Tuning a minibinder against a Campylobacter reductase

An arginine at the very start of the target chain puts a long, positively charged side chain at one edge of this binding site, which elsewhere offers aromatic rings, methionines and exposed backbone. The target is the NADPH-dependent 7-cyano-7-deazaguanine reductase of Campylobacter, and the binder is a helical miniprotein of 73 residues. All structures and effects on binding described here are computed, and none is measured in a laboratory.

Target sequence: MRYGEKEIKEFDVENMEVWPNDAKNDYVIKITLPEFMCCCPRSGYPDFATIYLEYIPNKLVVELKAIKLYINTFMYRNVSHEASINEIYNTLKEKLDPKWIKVVGDFNPRGNVHTVIECRSDLVVPQ

Starting binder sequence: SSRAFEEALREVREFVREMEREGYFASVENIAEMMEELLELFEEAERKYGFDLEEIVRLYLEIYLDVIEILLQ

The predicted pose of the binder on its target:
């Protein structure tokens, strides 16, 4: 088994390492992960994306290697652009319980189509 | 074929190693650019060697692990 592959296959979101947030001020953490990959559930072809995670921490801050490993787990997943980004958003929102969170997936273009998926905890749908 | 797959793997793997030598892994912007270039190289390899879906996915996974090994160090 290759270096890193074991850690990815054994990664469990329940064990995602987090740190206490001891800061007194509210602040935004911005993390960019340029190496996201998943496979299209329709065609089976891999897709690449840059993931932009932004959040205002409450009690918890995610450890950087842990978030990298979590994102890498999608390399084995057959999941749409929309589904993958929504899953990441929901998982991190639940795990970190942040005051605010945004997850953006900026997918590399295929066939002259460029898809960007944005999930935000403050998104309001007009009625 | 197996020979074509190993040739394609060597070609794309050498690109990743060249990017590492050129310092591309030192910035998010360069890594994103490299990932975009990798997509093009995979498409070229598929066309050049006539790979089926299974072969393409396998090539992607092998190269992705090469990239991740560098990033996790």
């Amino acid at each position: 088994m290759r270096y890193g592959e074991k850690e990815i296959k054994e990664f469990d979101v329940e064990n995602m390492e987090v740190w206490p947030n001891d800061a007194k001020n509210d602040y935004v953490i911005k993390i960019t992960l340029p190496e996201f990959m998943c496979c299209c559930p329709r065609s089976g072809y891999p897709d690449f994306a840059t993931i932009y995670l932004e959040y205002i921490p409450n009690k918890l801050v995610v450890e950087l290697k842990a978030i990298k490993l979590y994102i890498n787990t999608f390399m084995y997943r057959n999941v749409s652009h929309e589904a993958s980004i929504n899953e990441i958003y929901n998982t991190l929102k639940e795990k970190l319980d942040p005051k605010w969170i945004k997850v953006v997936g900026d997918f590399n273009p295929r066939g002259n189509v460029h898809t960007v998926i944005e999930c935000r905890s403050d998104l309001v749908v007009p009625q | 074929s197996s020979r074509a797959f190993e040739e394609a793997l060597r070609e794309v793997r050498e690109f990743v190693r060249e990017m590492e030598r050129e310092g591309y892994f030192a910035s998010v912007e360069n890594i994103a650019e490299m990932m975009e270039e990798l997509l093009e190289l995979f498409e070229e390899a598929e066309r050049k060697y006539g790979f089926d879906l299974e072969e393409i996915v396998r090539l992607y996974l092998e190269i992705y692990l090469d990239v991740i090994e560098i990033l996790l160090q």

The binder meets the target mainly through its second and third helices. Every swap is made in the binder, and each mutant is compared with the template, meaning the best design so far.

1. Problem: What does L53M, in the third helix, do to the starting design? Solution: It is predicted to weaken binding. Methionine keeps leucine's contacts with the target's Gly44 and Tyr45 and also reaches Ser43. Elsewhere, binder Tyr60 loses its packing on target Phe48 and its hydrogen bond to Arg110. The longer, more flexible side chain may simply seat less well against this surface.

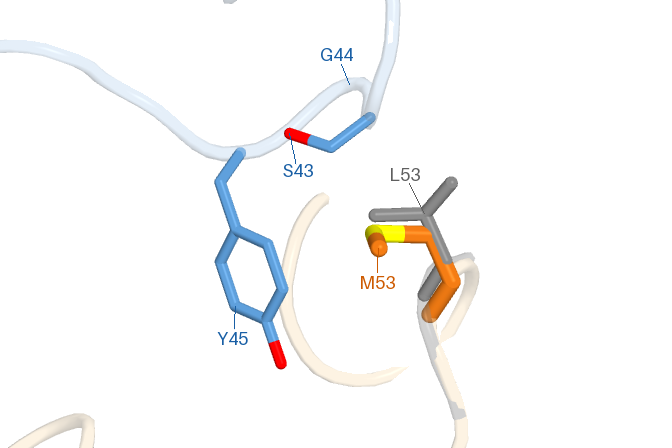
L53M beside target Ser43, Gly44 and Tyr45, with the old side chain gray, the new one orange and target residues blue. The close-ups each come from a single predicted structure, whose polar contacts are dashed; the discussion ignores those that don't recur across predictions.

2. Problem: How do L38N, L39I, E46D and I68M fare together? Solution: Computed binding goes down sharply, and the model cannot place the mutant reliably. In the template, Leu39 rests on the target's Arg110, Glu46 hydrogen-bonds to its Tyr45, and Ile68 lies against its Glu35 and Asn72, while Leu38 only grazes Phe48. With all four changed at once, no single swap can be blamed.

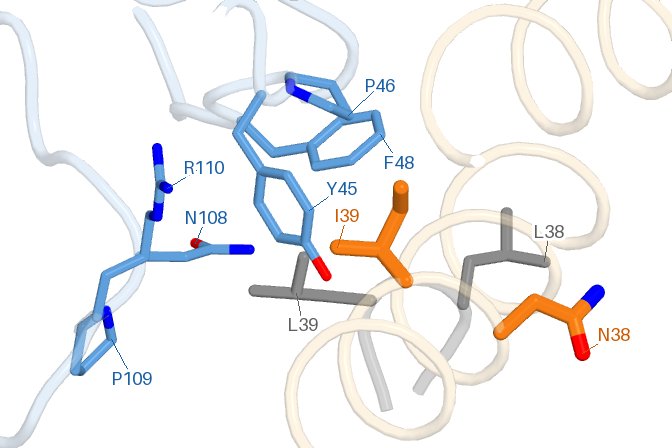
L39I and L38N near target Phe48, Asn108, Pro109 and Arg110.

3. Problem: What follows from E46V, in the second helix? Solution: The mutant is a poorer predicted binder. Glutamate both packs against the target's Tyr45 and hydrogen-bonds to it, whereas valine, short and nonpolar, makes no lasting contact. Binder Tyr60 also loses its bond to target Arg110. Position 46 probably needs both reach and a polar tip.

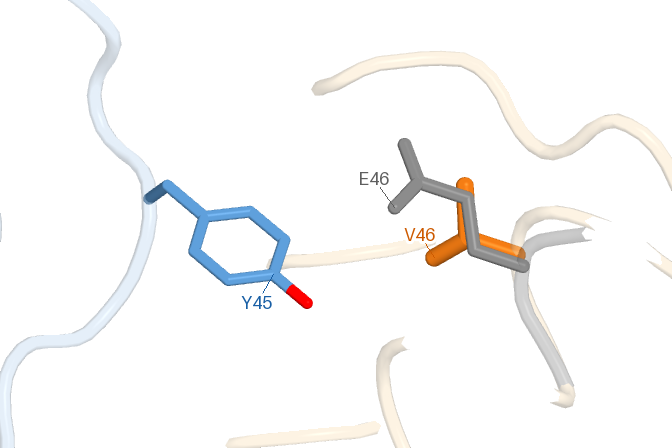
E46V with target Tyr45.

4. Problem: How does E69I, late in the third helix, compare with the template? Solution: It is expected to reduce affinity greatly. Glutamate forms a salt bridge with the target's Arg2 and lies against Tyr3. Isoleucine still touches Arg2 but cannot pair with its charge, a likely cause of the drop. Contacts also shift along the binder's second helix, where Phe42 leaves target Phe48.

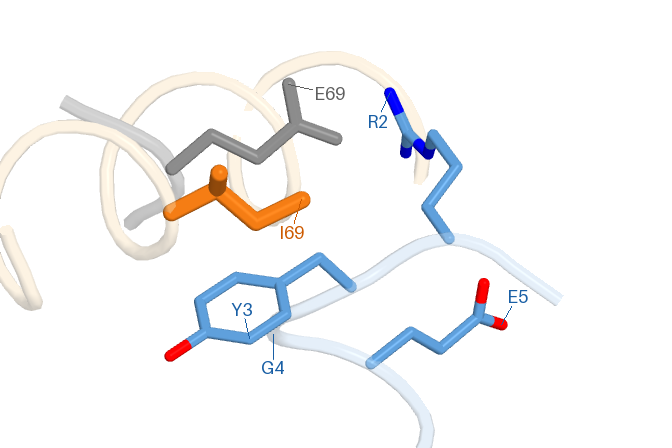
E69I beside target Arg2, Tyr3, Gly4 and Glu5.

5. Problem: What is the effect of E62R, midway along the third helix? Solution: The mutant underperforms badly in silico and has no dependable docked position. Glu62 holds the target's Arg2 through a salt bridge and a hydrogen bond involving backbone. Arginine here would set one positive charge against another, plausibly disrupting the acidic cluster that binder Glu62, Asp66 and Glu69 form around Arg2.

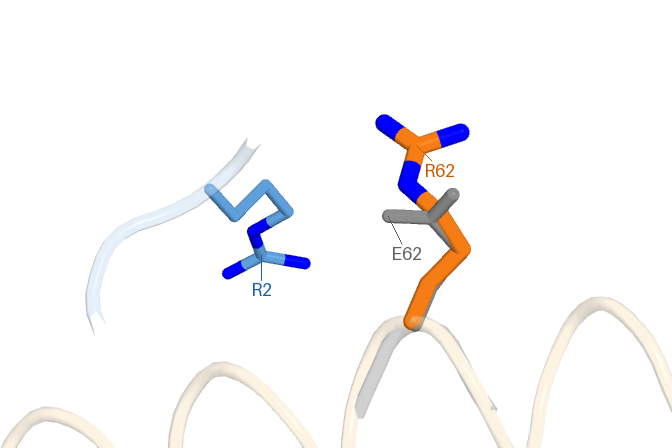
E62R laid onto the template's pose, with target Arg2.

6. Problem: What does L39Q, in the second helix, do? Solution: It is predicted to strengthen binding. Leucine packs against the target's Arg110. Glutamine instead lies on Phe48 and hydrogen-bonds to the backbone of Pro109. Its amide can satisfy an exposed backbone carbonyl as leucine cannot, which may explain the gain. This mutant becomes the template, and Gln39 is carried forward.

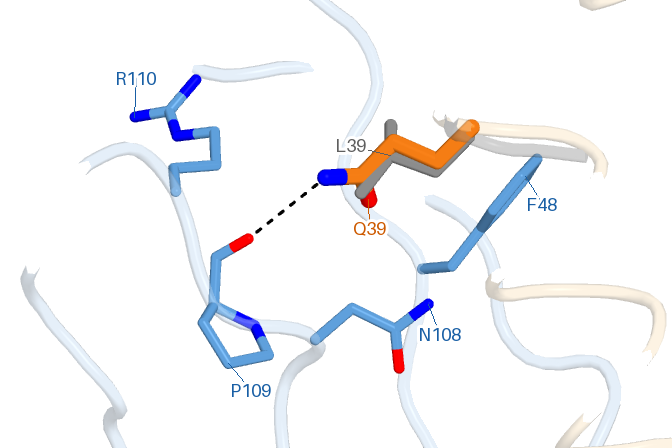
L39Q among target Phe48, Asn108, Pro109 and Arg110.

7. Problem: How does Y64W, in the third helix, fare? Solution: Computed binding falls steeply. Tyrosine hydrogen-bonds to the target's Glu35 backbone and to Asn72, while packing on Glu35, Met37 and Met75. Tryptophan adds Phe36 and Phe48 to that packing but makes neither bond. Binder Met35 and Tyr60 lose contacts too, suggesting that the larger ring crowds its neighbours.

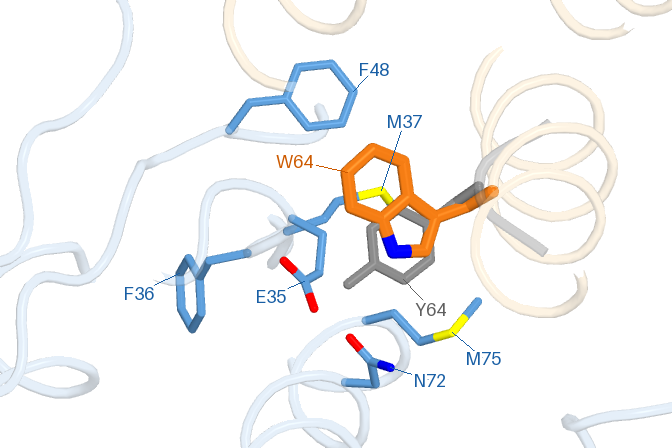
Y64W among target Glu35, Phe36, Met37, Phe48, Asn72 and Met75.

8. Problem: What does L53M do with Gln39 in place? Solution: The swap is again expected to reduce affinity. Methionine once more adds the target's Ser43 to Gly44 and Tyr45, but this time nothing is lost elsewhere. The contacts do not explain the result, and the changes at binder Tyr60 in the first mutant are unlikely to be the whole story.

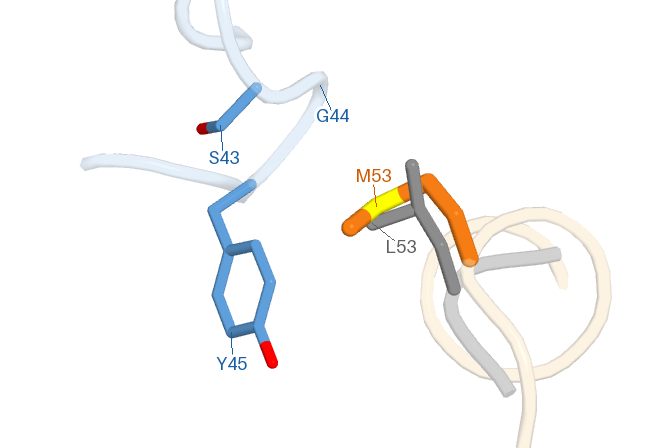
L53M with target Ser43, Gly44 and Tyr45.

9. Problem: What comes of combining E36L, Q39M, L53F and Y64W? Solution: The mutant is a much poorer predicted binder. Leu36 and Met39 both lean on the target's Asn108, and Phe53 extends to its Ser43. However, Met39 gives up the bond to the Pro109 backbone, and Trp64 lacks both of tyrosine's hydrogen bonds. Y64W is costly even alone, so the other swaps are hard to judge.

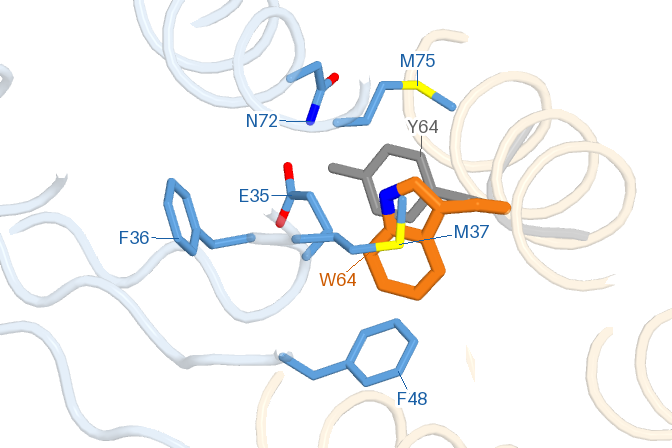
Y64W, one of this mutant's swaps, near target Glu35, Met37, Phe48, Asn72 and Met75.

10. Problem: What happens with V28L, early in the second helix? Solution: The mutant falls far short of the template in silico. Valine and leucine both pack against the target's Thr32 and Pro34, so the contacts offer no explanation. One possibility is that this spot has little room for a longer side chain.

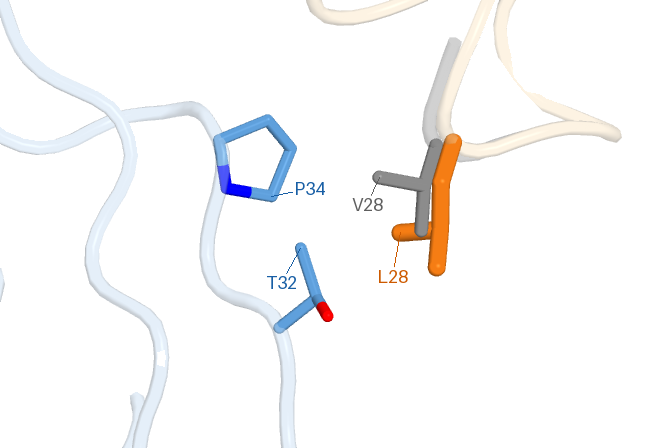
V28L beside target Thr32 and Pro34.

11. Problem: How do V28F, M35Y, E62S and L71A perform together? Solution: They are predicted to weaken binding severely. Phe28 keeps valine's partners, and Tyr35 spreads from the target's Phe48 onto its Pro34 and Glu35. Ser62 retains the backbone hydrogen bond with target Arg2 but loses the salt bridge, while Ala71 hardly reaches target Glu35 and Lys68. Any of these changes could contribute.

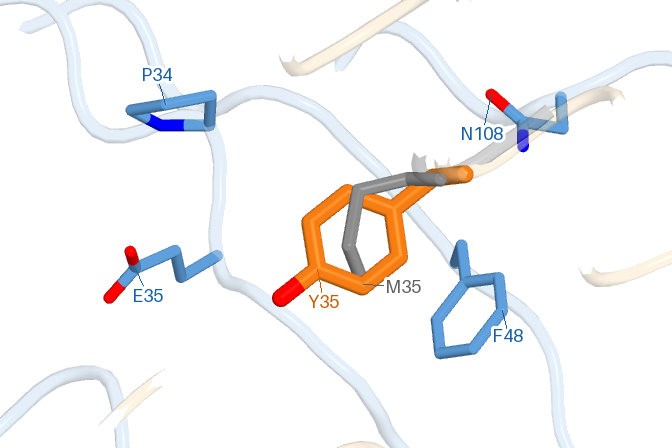
M35Y near target Pro34, Glu35, Phe48 and Asn108.

12. Problem: What does E36V, in the second helix, do? Solution: Computed binding is about unchanged. Glutamate and valine each just brush the target's Asn108, so position 36 seems peripheral. A few packing contacts shift elsewhere without evident consequence, and the template keeps Glu36.

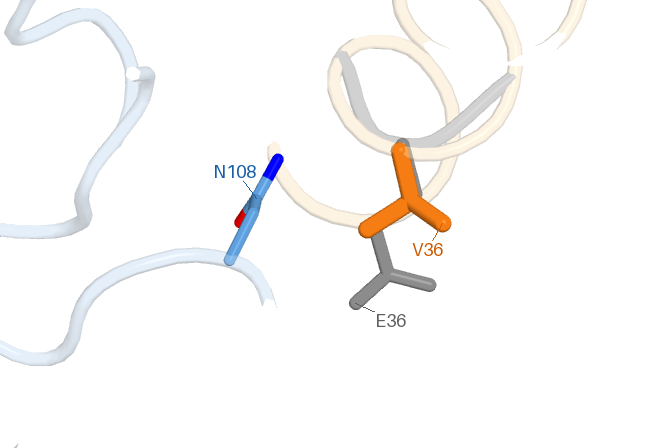
E36V with target Asn108.

13. Problem: What is the result of E20R, A32I, L61R and Y64H? Solution: The mutant outperforms the template in silico. Arg20, in the first helix, stays clear of the target, while Ile32 packs on target Thr50, which alanine scarcely reaches. Arg61 keeps leucine's contact with target Met75, hydrogen-bonds to its backbone and lies against Tyr76. His64 loses the bond to target Asn72 but preserves the one to the Glu35 backbone, along with packing on Met37 and Met75. The gain belongs to the set, and all four swaps enter the template.

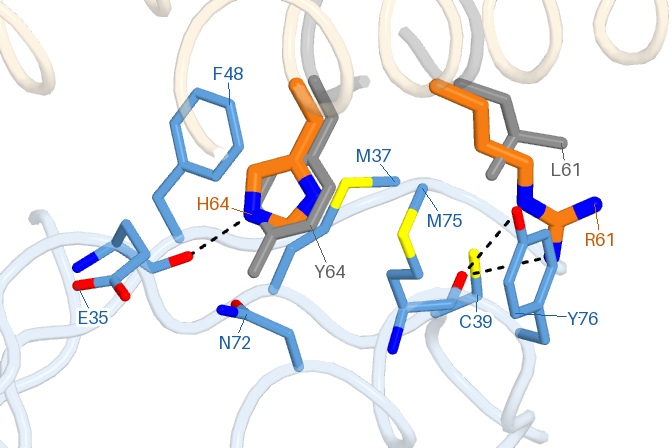
Y64H and L61R near target Glu35, Met37, Asn72, Met75 and Tyr76.

14. Problem: How does a mutant with Y60R, R61E, E62L and I68V compare? Solution: It is a far poorer predicted binder, with no reliable placement on the target. The swaps remove the Tyr60 ring from the target's Met37, Tyr45, Pro46 and Phe48, reverse the charge at position 61, take an acid away from target Arg2 and shorten residue 68. Their separate costs cannot be read from this mutant.

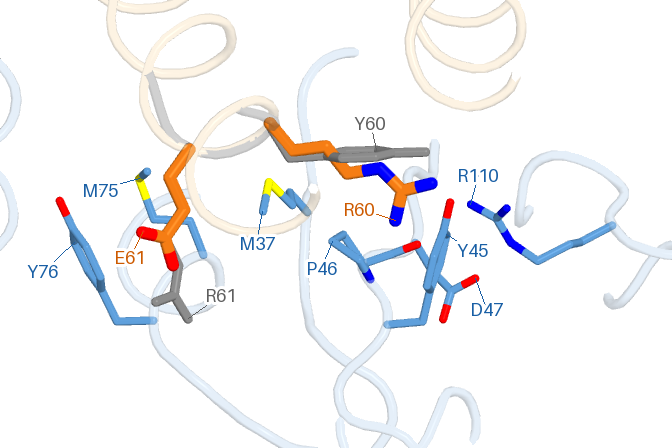
Y60R and R61E laid onto the template's pose, near target Met37, Tyr45, Pro46, Met75 and Tyr76.

15. Problem: What does I68V do by itself? Solution: Predicted affinity stays about level. Valine keeps the contact with the target's Asn72 but no longer reaches Ile8, and binder His64 gains a hydrogen bond to Asn72. The previous mutant's large drop therefore probably arises from its other swaps. The template retains Ile68.

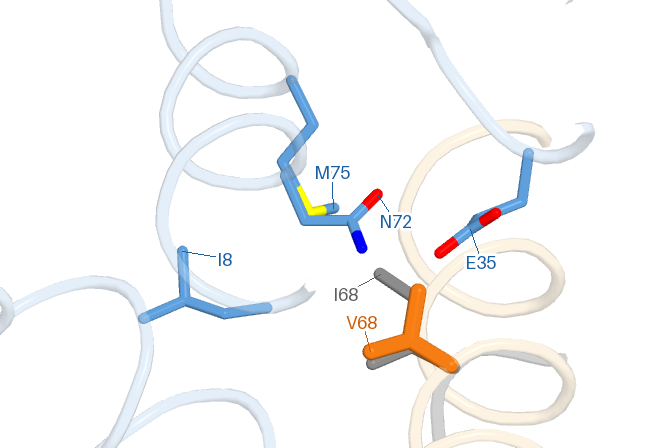
I68V among target Ile8, Glu35, Asn72 and Met75.

16. Problem: What is the effect of R61I, in the third helix? Solution: Computed binding goes down. Isoleucine packs on the target's Met75 and Tyr76, as arginine does, but its side chain cannot hydrogen-bond to the Met75 backbone. That bond appears useful, which suggests that L61R contributes to the gain in the thirteenth mutant.

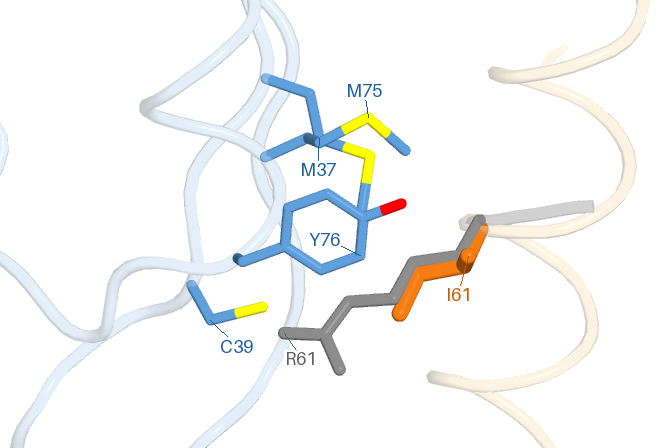
R61I beside target Met37, Cys39, Met75 and Tyr76.

17. Problem: What do M35Q, Q39V, Y60I and E69L do together? Solution: They are expected to reduce affinity. Gln35 leaves the target's Phe48, and Val39 packs there but gives up the bond to Pro109. Ile60 covers target Pro46 and Phe48 while missing Met37 and Tyr45. Leu69 touches target Arg2 without a salt bridge, and binder Glu43 loses its own with Arg110. These losses probably add up, though none is isolated.

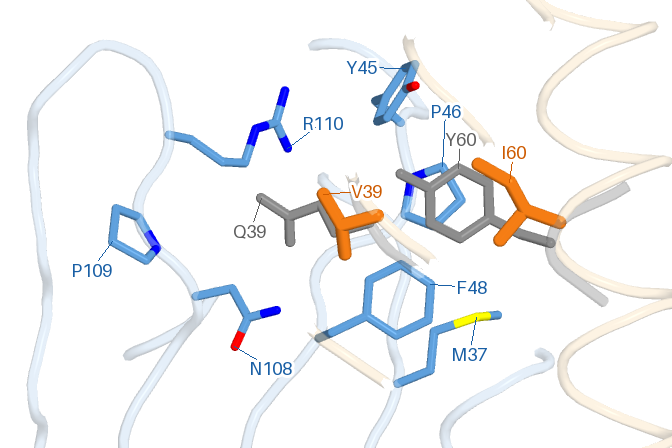
Y60I and Q39V near target Met37, Tyr45, Pro46, Phe48 and Pro109.

18. Problem: How do L38E, L53N, L65F and E69Q fare? Solution: The mutant underperforms by a wide margin in silico. Glu38 has no stable partner, Asn53 trades packing on the target's Gly44 and Tyr45 for a bond to the Ser43 backbone, and Phe65 adds a contact with target Gly4. Gln69 bonds to the backbone of target Tyr3 but drops the Arg2 salt bridge. That loss echoes E69I, although the other swaps may share the blame.

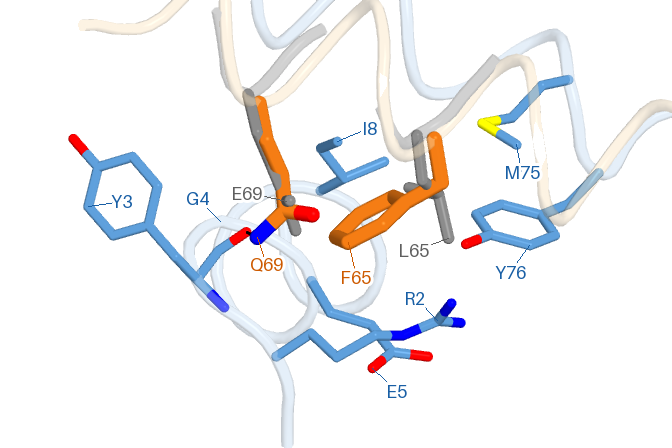
L65F and E69Q near target Arg2, Tyr3, Gly4, Glu5 and Met75.

The best design is the thirteenth mutant, which carries E20R, A32I, L39Q, L61R and Y64H. It is a better predicted binder than the starting design, and its interface is modelled with confidence.

Final binder sequence: SSRAFEEALREVREFVREMRREGYFASVENIIEMMEELQELFEEAERKYGFDLEEIVRLYREIHLDVIEILLQ

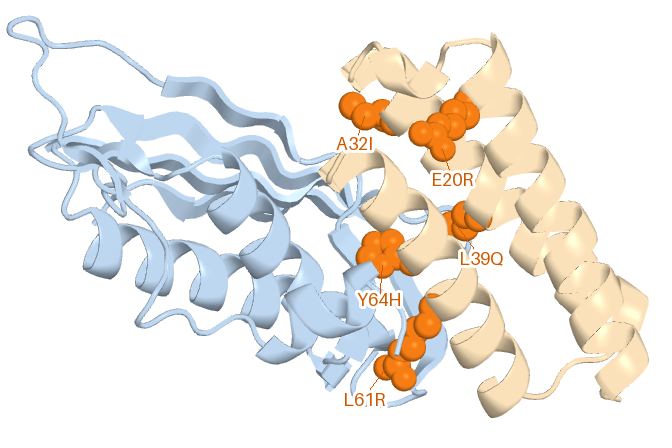
The final complex, with the target pale blue, the binder pale orange and the side chains that differ from the start as orange spheres.

For this target, the predictions favor acidic binder residues around its Arg2, especially Glu62 and Glu69, with Asp66 alongside. They also favor polar side chains that reach exposed target backbone: Gln39 to Pro109, Arg61 to Met75, and histidine or tyrosine at position 64 to Glu35. Binder Glu46 supplies a hydrogen bond to target Tyr45, and Glu43 pairs with target Arg110.

Between these polar anchors, the preferred designs keep binder Tyr60 across the target's Met37, Tyr45, Pro46 and Phe48, although it is never swapped alone. Valine suits binder position 28 and leucine suits position 53, while positions 36 and 68 each tolerate valine. The predictions argue against a positive charge at 62, an uncharged residue at 69, valine at 46, tryptophan at 64 and longer side chains at 28 or 53. Extra packing that comes at the cost of a hydrogen bond or salt bridge is generally disfavored.